# A helical minibinder against thioredoxin peroxidase

The binder covered a surface of thioredoxin peroxidase, from a yeast of the family Pichiaceae, where exposed aromatic side chains lay among charged residues on loops and short helices. All structures and effects on binding described here were computed, and none was measured.

Target sequence: MTIEIGSTIPSEIPLFHLPPAIEGACSFAPEKIYLNKIDKPYVIVVVPGAFTPTCSERHIPAFLTTSSINLLKEKGIKQVLILSVDSPFITRAWGDSLVNDKKEIKDELSNGYIKFISDAGAEWLSSLGLVGEPNDVFAKNGLRGLRSAIIVNKEGKIDYLGIDTQKGVVEKSGIEGVLKALD

Starting binder, 71 residues in three helices: QEESEEELEELEEELISPKDLEKLLKDFEKMLEEMVKNGDKERAEEAIEEAFEFLERQVKAFEKMLEELEQ

Folding the sequences together gives this model.
């Protein structure tokens, strides 16, 4: 069953990311993110897959502009989490590739305002009911996240859940849909 | 006929583009070089395994796309 607006965001299942490298620090190990322990409010943007055309060309680039980031900060959003079922190594590479030529946006990855994160077994996404029809072509267990955006408020509850079920469509899950929901 | 064209478009929407594949490979090469320099063999092996798993799924998607084109 799909999670509803007003519900507490599930936080017992960790998500993962590969944090920015610190010179002299030798660890490239993925780190856990528990959603009850991060600054609130925040936005989670769920995509079906890293490096896919719609995600890479339209959906996520719209969030990765100085204008979008400034508006989100003005609305009180403390961080933006971009989530797929790809491994943390893949999500990190994807984030780096998307901001490679955007100096100011690189700073937002470095300081942690924008994070590219992983739910590699789709365990967290499944607990919310945000998984599509199984398709073994694109994931070992066949599960990928539904294209969506979630706003989680200061109490850890869902204020907005915008799901785009039609392939290639970015409306409710896009930056405009998120900003409209924050008005 | 129209249904086959829609299926091909959906498959193309699921596949990494050639440009993005090149970016992925360059980023992984850089990541692996840093891991090897730091002696982090375990992370390098894990990263390679994850890259291969990702690429294998892309090949499988390409194969399915080719099957649809033959119809």
């Amino acid at each position: 069953m799909t999670i509803e607006i007003g519900s507490t965001i599930p936080s017992e299942i960790p998500l993962f990311h590969l944090p920015p490298a610190i010179e002299g620090a030798c660890s490239f190990a993925p780190e856990k993110i528990y959603l009850n322990k991060i600054d609130k409010p925040y936005v989670i943007v769920v995509v079906p897959g890293a490096f896919t055309p719609t995600c890479s060309e339209r959906h996520i680039p719209a969030f990765l502009t100085t204008s979008s980031i400034n508006l989100l900060k003005e609305k009180g959003i403390k961080q933006v989490l971009i989530l797929s079922v790809d491994s943390p190594f893949i999500t990190r590479a994807w984030g780096d590739s998307l901001v490679n030529d955007k100096k100011e946006i690189k700073d937002e990855l470095s300081n942690g305002y924008i994070k590219f994160i992983s739910d590699a077994g789709a365990e967290w996404l499944s607990s919310l009911g945000l998984v599509g029809e199984p398709n073994d072509v694109f994931a070992k267990n066949g599960l990928r996240g539904l294209r969506s955006a979630i706003i989680v408020n200061k109490e850890g509850k869902i204020d907005y859940l915008g799901i785009d079920t039609q392939k290639g469509v970015v409306e409710k899950s896009g930056i405009e849909g998120v900003l409209k929901a924050l008005d | 006929q129209e249904e086959s064209e829609e299926e091909l478009e959906e498959l193309e929407e699921e596949l990494i583009s050639p440009k993005d594949l090149e970016k992925l490979l360059k980023d992984f090469e850089k990541m692996l070089e840093e891991m090897v320099k730091n002696g982090d063999k375990e992370r390098a092996e894990e990263a390679i395994e994850e890259a291969f798993e990702f690429l294998e799924r892309q090949v499988k998607a390409f194969e399915k796309m080719l099957e649809e084109l033959e119809q």

Initially, the binder's first helix lay against the target's Phe138, Arg144 and Lys167. Its second and third helices covered the target's Phe28, Phe51, Phe89 and Ile90. Each variant was made from the best design so far and compared with it. All substitutions were in the binder.

## The aromatic patches and their charged rim

The first variant, with isoleucine in place of Glu14 and tryptophan in place of Arg43, was predicted to stabilize the complex and became the best design so far. Ile14 gave up a salt bridge to the target's Arg144 but still touched Phe138. Arg43 had rested on the target's Phe28 and Ala29, and the broad indole of Trp43 also reached Pro30 and Phe89. Better nonpolar coverage may explain the gain, although either substitution could have supplied it.

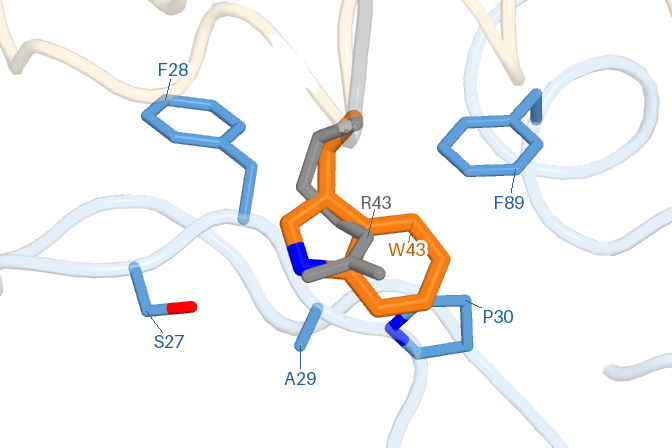
Tryptophan (new, orange) in place of Arg43 (old, gray), with the target's Phe28, Ala29, Pro30 and Phe89 (blue). Throughout, dashed lines are the polar contacts of just the one model drawn; the text follows the consensus of the predictions, so the two can differ.

Tyrosine in place of the binder's Phe28, with phenylalanine in place of Ala61, was predicted to destabilize the complex, and neither was kept. Tyr28 met the same target residues as before, Phe89, Ile90 and Ala93, while Phe61 added Phe138 to its contact with Val137. A hydroxyl may have suited the nonpolar patch poorly, or the bulk at 61 may have disturbed the neighboring binder residue Lys64, which lost its salt bridge to the target's Asp136.

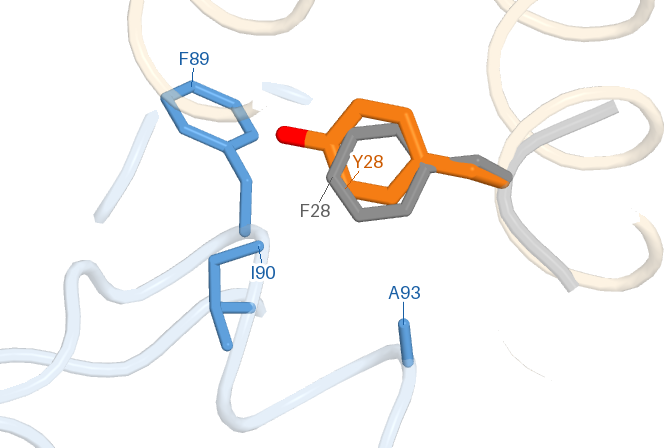
Tyrosine in place of binder Phe28, with the target's Phe89, Ile90 and Ala93.

Predicted stabilization followed from glutamate in place of Asp40 and phenylalanine in place of Arg57, and both were carried forward. Glu40 stayed against the target's Phe28 but lost a hydrogen bond to its backbone. Arg57 had touched the target's Val137 and Ala139, whereas Phe57 also covered Phe138 and Lys140, plausibly a better match for this largely nonpolar loop. Elsewhere, the binder's Glu13 gained a salt bridge to the target's Arg147 and a hydrogen bond to the Gly168 backbone.

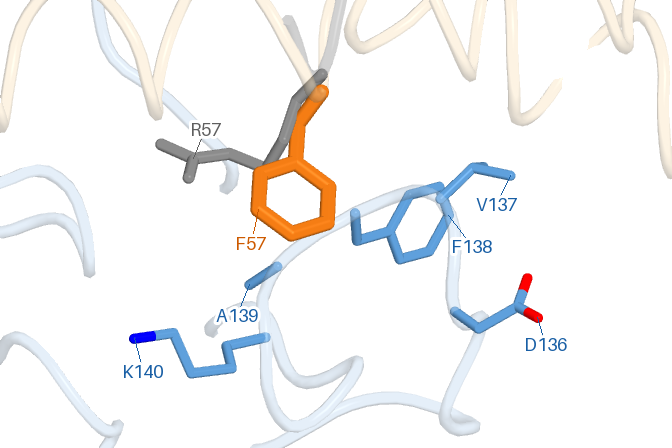
Phenylalanine in place of Arg57, with the target loop from Asp136 to Lys140.

Lysine in place of Glu13, together with aspartate in place of Glu40, was predicted to destabilize the complex greatly and was discarded. Lys13 lost both of the glutamate's polar interactions and only grazed the target. Asp40 recovered its backbone hydrogen bond. The likelier cause was therefore the charge reversal near the target's positive Arg147 and Lys167.

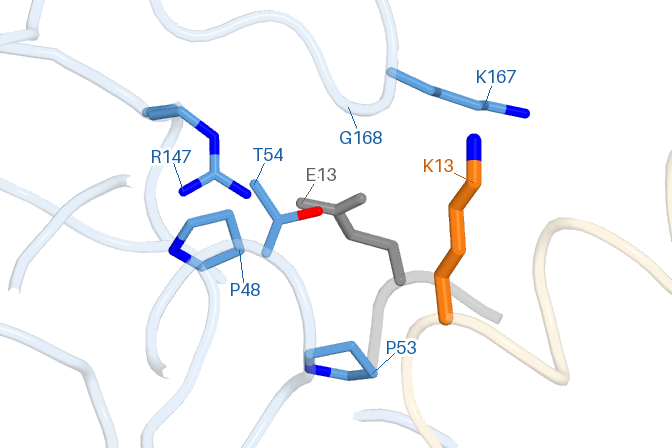
Lysine in place of Glu13, with the target's Arg147, Lys167 and Gly168.

## Around the target's Phe89 and Phe51

Aspartate in place of Glu40, now paired with serine in place of Ala47, gave a predicted destabilization and was dropped. Asp40 again bonded to the backbone of the target's Phe28 and touched Ser27. Ser47, in the third helix, kept alanine's contact with the target's Phe89 but brought a polar group to the ring. The loss was smaller than with Lys13, consistent with that lysine having been costly.

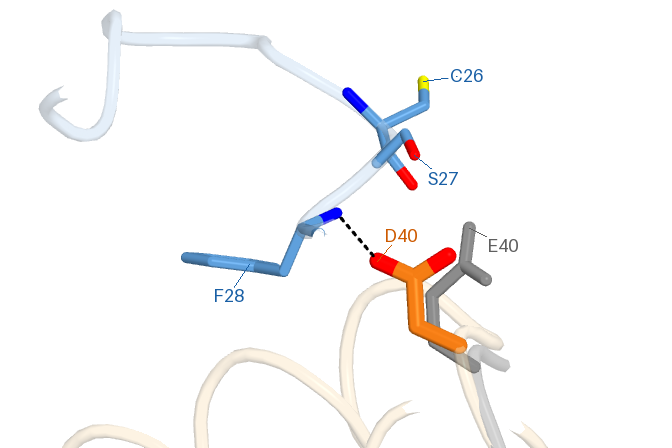
Aspartate in place of Glu40, with the target's Cys26, Ser27 and Phe28.

The complex was also predicted to be destabilized by leucine in place of Ala47 and isoleucine in place of Ala61, so both alanines stayed. The larger side chains found no new partners, still touching only the target's Phe89 and Val137, respectively. The binder's Glu13 lost its backbone hydrogen bond, and its Asp27 came near the target's like-charged Asp96. Extra bulk may have shifted the binder.

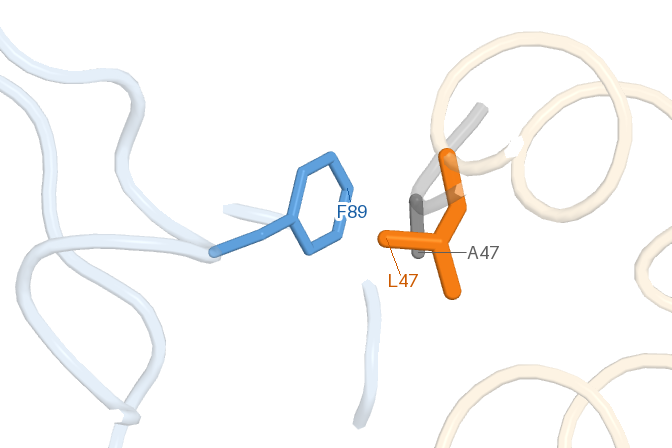
Leucine in place of Ala47, with the target's Phe89.

A variant with glycine in place of Met31 and valine in place of Ala47 was predicted to be much less stable in complex and was set aside. Met31, in the second helix, had packed against the target's Leu18 and Phe89, and glycine lost both contacts. Val47 still touched Phe89. Removing a nonpolar side chain probably left a gap, and glycine also tends to weaken helices.

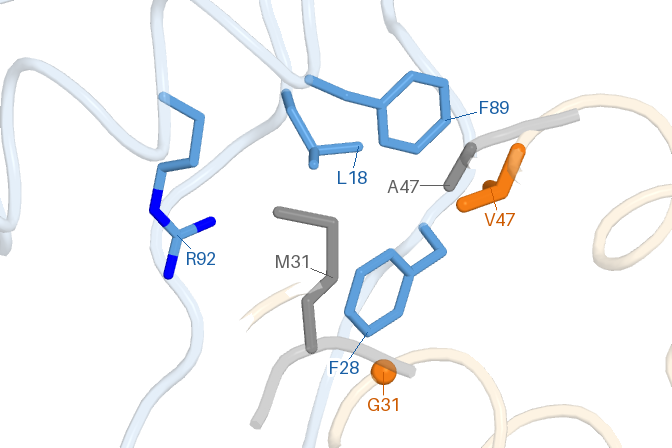
Glycine in place of Met31 and valine in place of Ala47, with the target's Leu18, Phe28, Phe89 and Arg92.

Glutamine in place of Asp20 and isoleucine in place of Ala47 were together predicted to destabilize the complex and were not retained. Gln20 packed against the target's Phe51, which aspartate had only brushed, and Ile47 remained on Phe89. However, the binder's Phe54 lost touch with Phe51, perhaps offsetting the new contact.

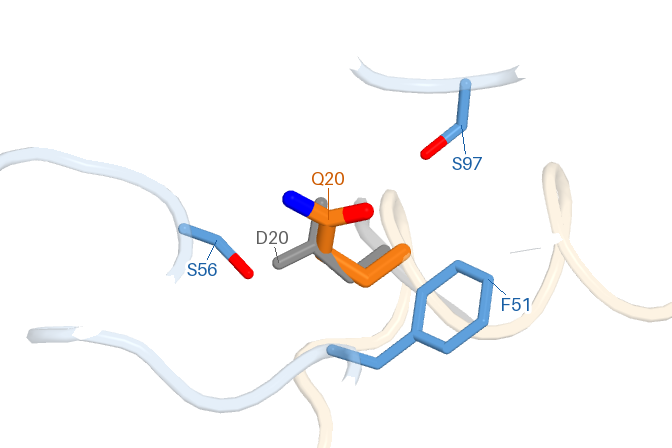
Glutamine in place of Asp20, with the target's Phe51, Ser56 and Ser97.

With isoleucine in place of Leu24 and glutamate in place of Ala47, the prediction was again destabilization, and the variant was dropped. Ile24 kept leucine's contact with the target's Phe51. Glu47 set a charge against the target's Phe89, and the binder's Phe28 lost contact with that ring. Five different replacements for Ala47 had now fared worse, suggesting a preference for a small nonpolar residue, although each came with a second substitution.

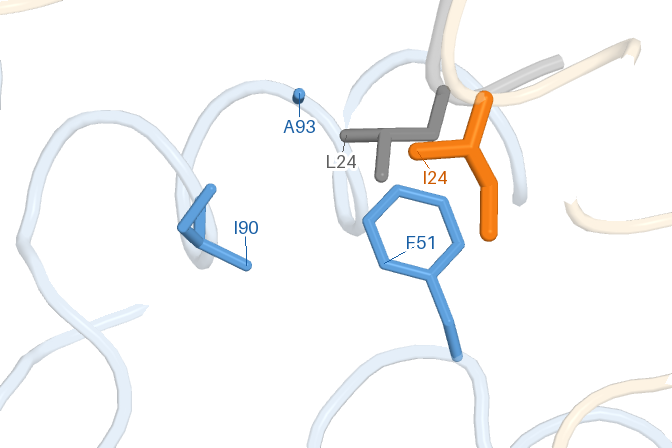
Isoleucine in place of Leu24, with the target's Phe51, Ile90 and Ala93.

Aspartate in place of Glu9 and isoleucine in place of Phe54 were predicted to destabilize the complex, so the best design so far stood. Asp9 made firmer contact with the target's Lys167. Phe54 had spanned the target's Phe51 and Ile90, but isoleucine reached only Ile90, and that shorter reach was a plausible cause.

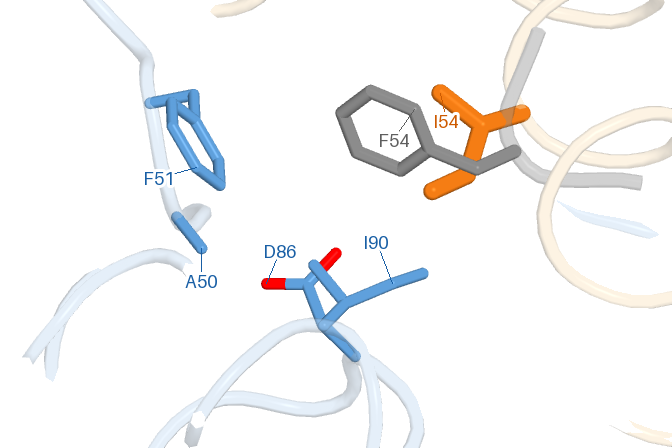
Isoleucine in place of Phe54, with the target's Phe51 and Ile90.

## The edges of the interface

Tyrosine in place of Trp43, with arginine in place of Lys64, left predicted stability essentially unchanged and was not adopted. The smaller ring kept the target's Phe28, Ala29 and Pro30 but lost Phe89. Where lysine had scarcely met the target, Arg64 formed a salt bridge to Asp136 and packed against Val137. These effects may have canceled.

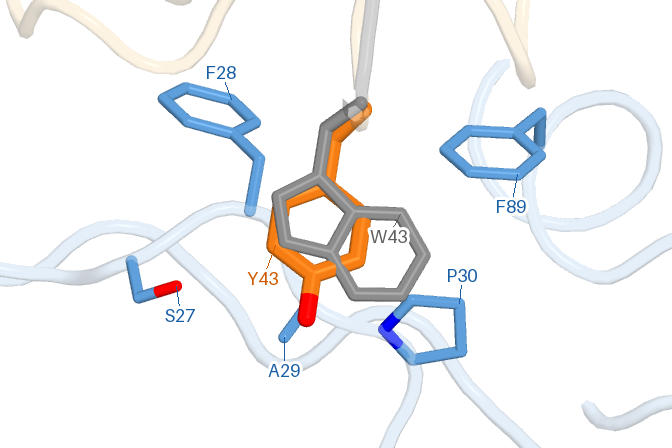
Tyrosine in place of Trp43, with the target's Phe28, Ala29, Pro30 and Phe89.

Aspartate in place of Glu10 and phenylalanine in place of Leu24 were predicted to stabilize the complex, and this became the best design so far. Position 10 exchanged contact with the target's Phe138 for a salt bridge to Lys167. Phe24 reached both Phe51 and Ile90 of the target, whereas leucine had touched only Phe51. Either could have helped, even as the binder's Asp20 moved near the target's like-charged Glu57.

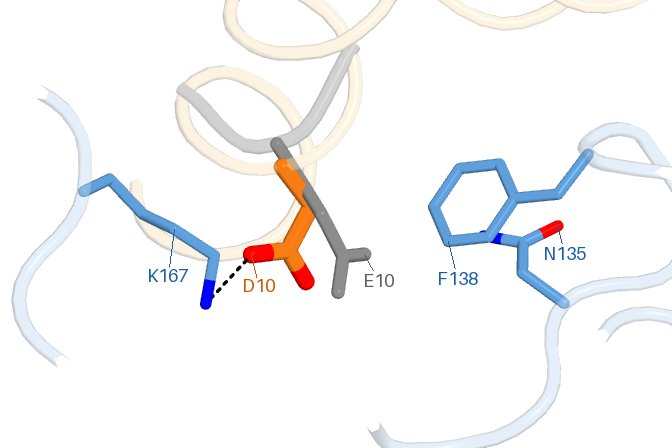
Aspartate in place of Glu10, with the target's Asn135, Phe138 and Lys167.

Histidine in place of Asp27, made alone, was predicted to stabilize the complex further and was kept. In the second helix, aspartate had touched the target's Ser97 and hydrogen-bonded to Asn100. Histidine lost that bond but packed against both residues and Asp96. The gain belonged to this substitution, and probably reflected broader packing and the removal of a negative charge near the target's Asp96.

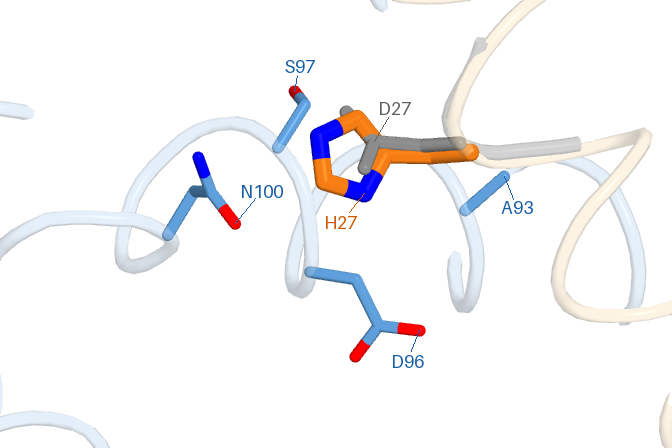
Histidine in place of Asp27, with the target's Asp96, Ser97 and Asn100.

No appreciable change in stability was predicted for valine in place of Ile16 and isoleucine in place of Lys23, and neither was kept. Val16, in the loop after the first helix, still packed against the target's Phe51. Ile23 largely lost lysine's contact with the target's Ser97, suggesting that this contact contributed little.

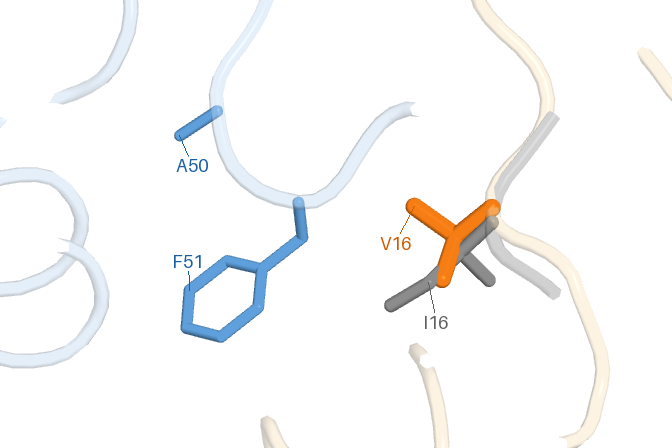
Valine in place of Ile16, with the target's Ala50 and Phe51.

Methionine in place of the binder's Phe28, with lysine in place of Ala51, was predicted to be about neutral and was not taken forward. Met28 retained the target's Phe89 and Ile90 and added Ala93, so a flexible nonpolar chain apparently could stand in for the ring. Ala51 had only skimmed the target's Ile90, and lysine made no lasting contact.

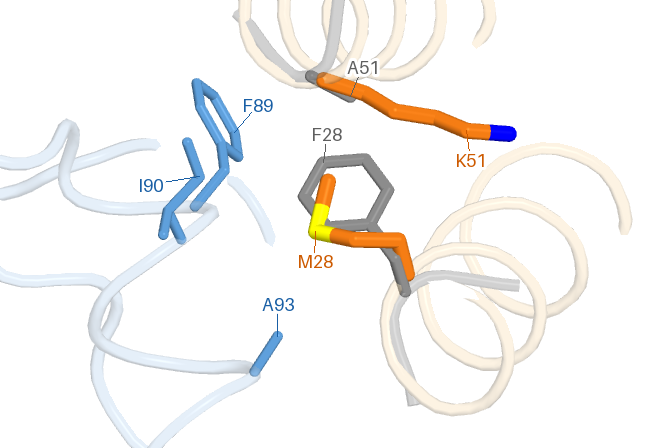
Methionine in place of binder Phe28 and lysine in place of Ala51, with the target's Phe89, Ile90 and Ala93.

Glutamine in place of Glu46 was predicted neither to stabilize nor to destabilize the complex noticeably, and glutamate stayed. Both packed against the target's Phe89, so the charge seemed unimportant. A new hydrogen bond from the binder's Glu50 to the target's Ser87 brought no evident benefit.

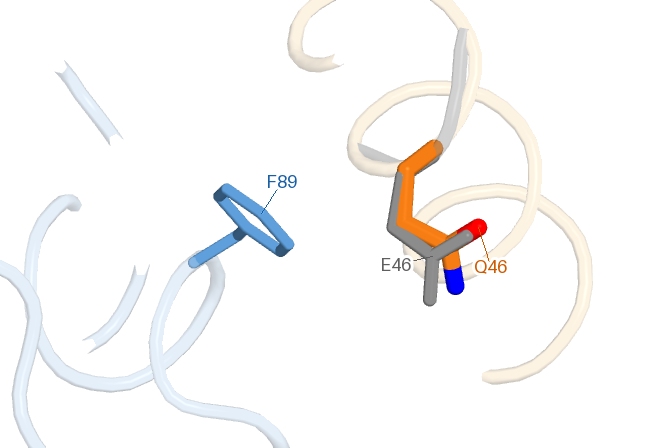
Glutamine in place of Glu46, with the target's Phe89.

## What the target favors

The best design overall carried Asp10, Ile14, Phe24, His27, Glu40, Trp43 and Phe57. Its complex was predicted to be far more stable than the starting one, and its interface was modelled with confidence.

Final binder: QEESEEELEDLEEILISPKDLEKFLKHFEKMLEEMVKNGEKEWAEEAIEEAFEFLEFQVKAFEKMLEELEQ

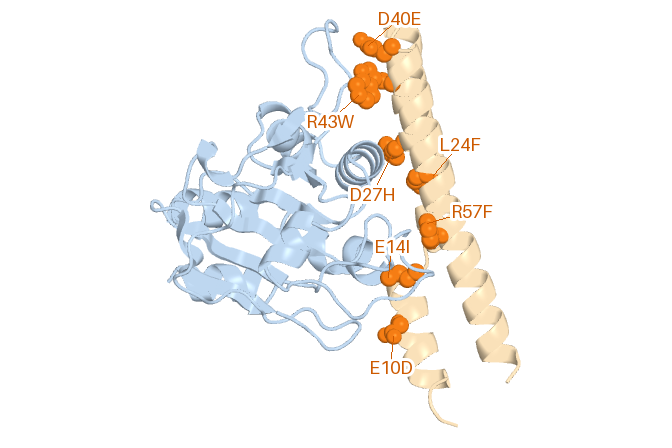
The final complex, with the target pale blue, the binder pale orange and the side chains that differ from the start as orange spheres.

The predictions favored broad nonpolar side chains over the target's exposed rings: Phe24 and Phe54 across Phe51 and Ile90, an aromatic residue at 43 over Phe28 and Pro30, and Ile14 and Phe57 around Phe138. The target's Phe89 was well served by phenylalanine or methionine at binder position 28, methionine at 31 and alanine at 47. At the rim, the predictions favored acids at 10 and 13 facing the target's Lys167 and Arg147, and histidine over aspartate at 27.

Choices to avoid were a positive charge at 13, glycine at 31, a smaller side chain at 54, and larger residues at 47 or 61. Because most substitutions were tested in pairs, these preferences remain inferences, with histidine at 27 the only gain traced to a single change.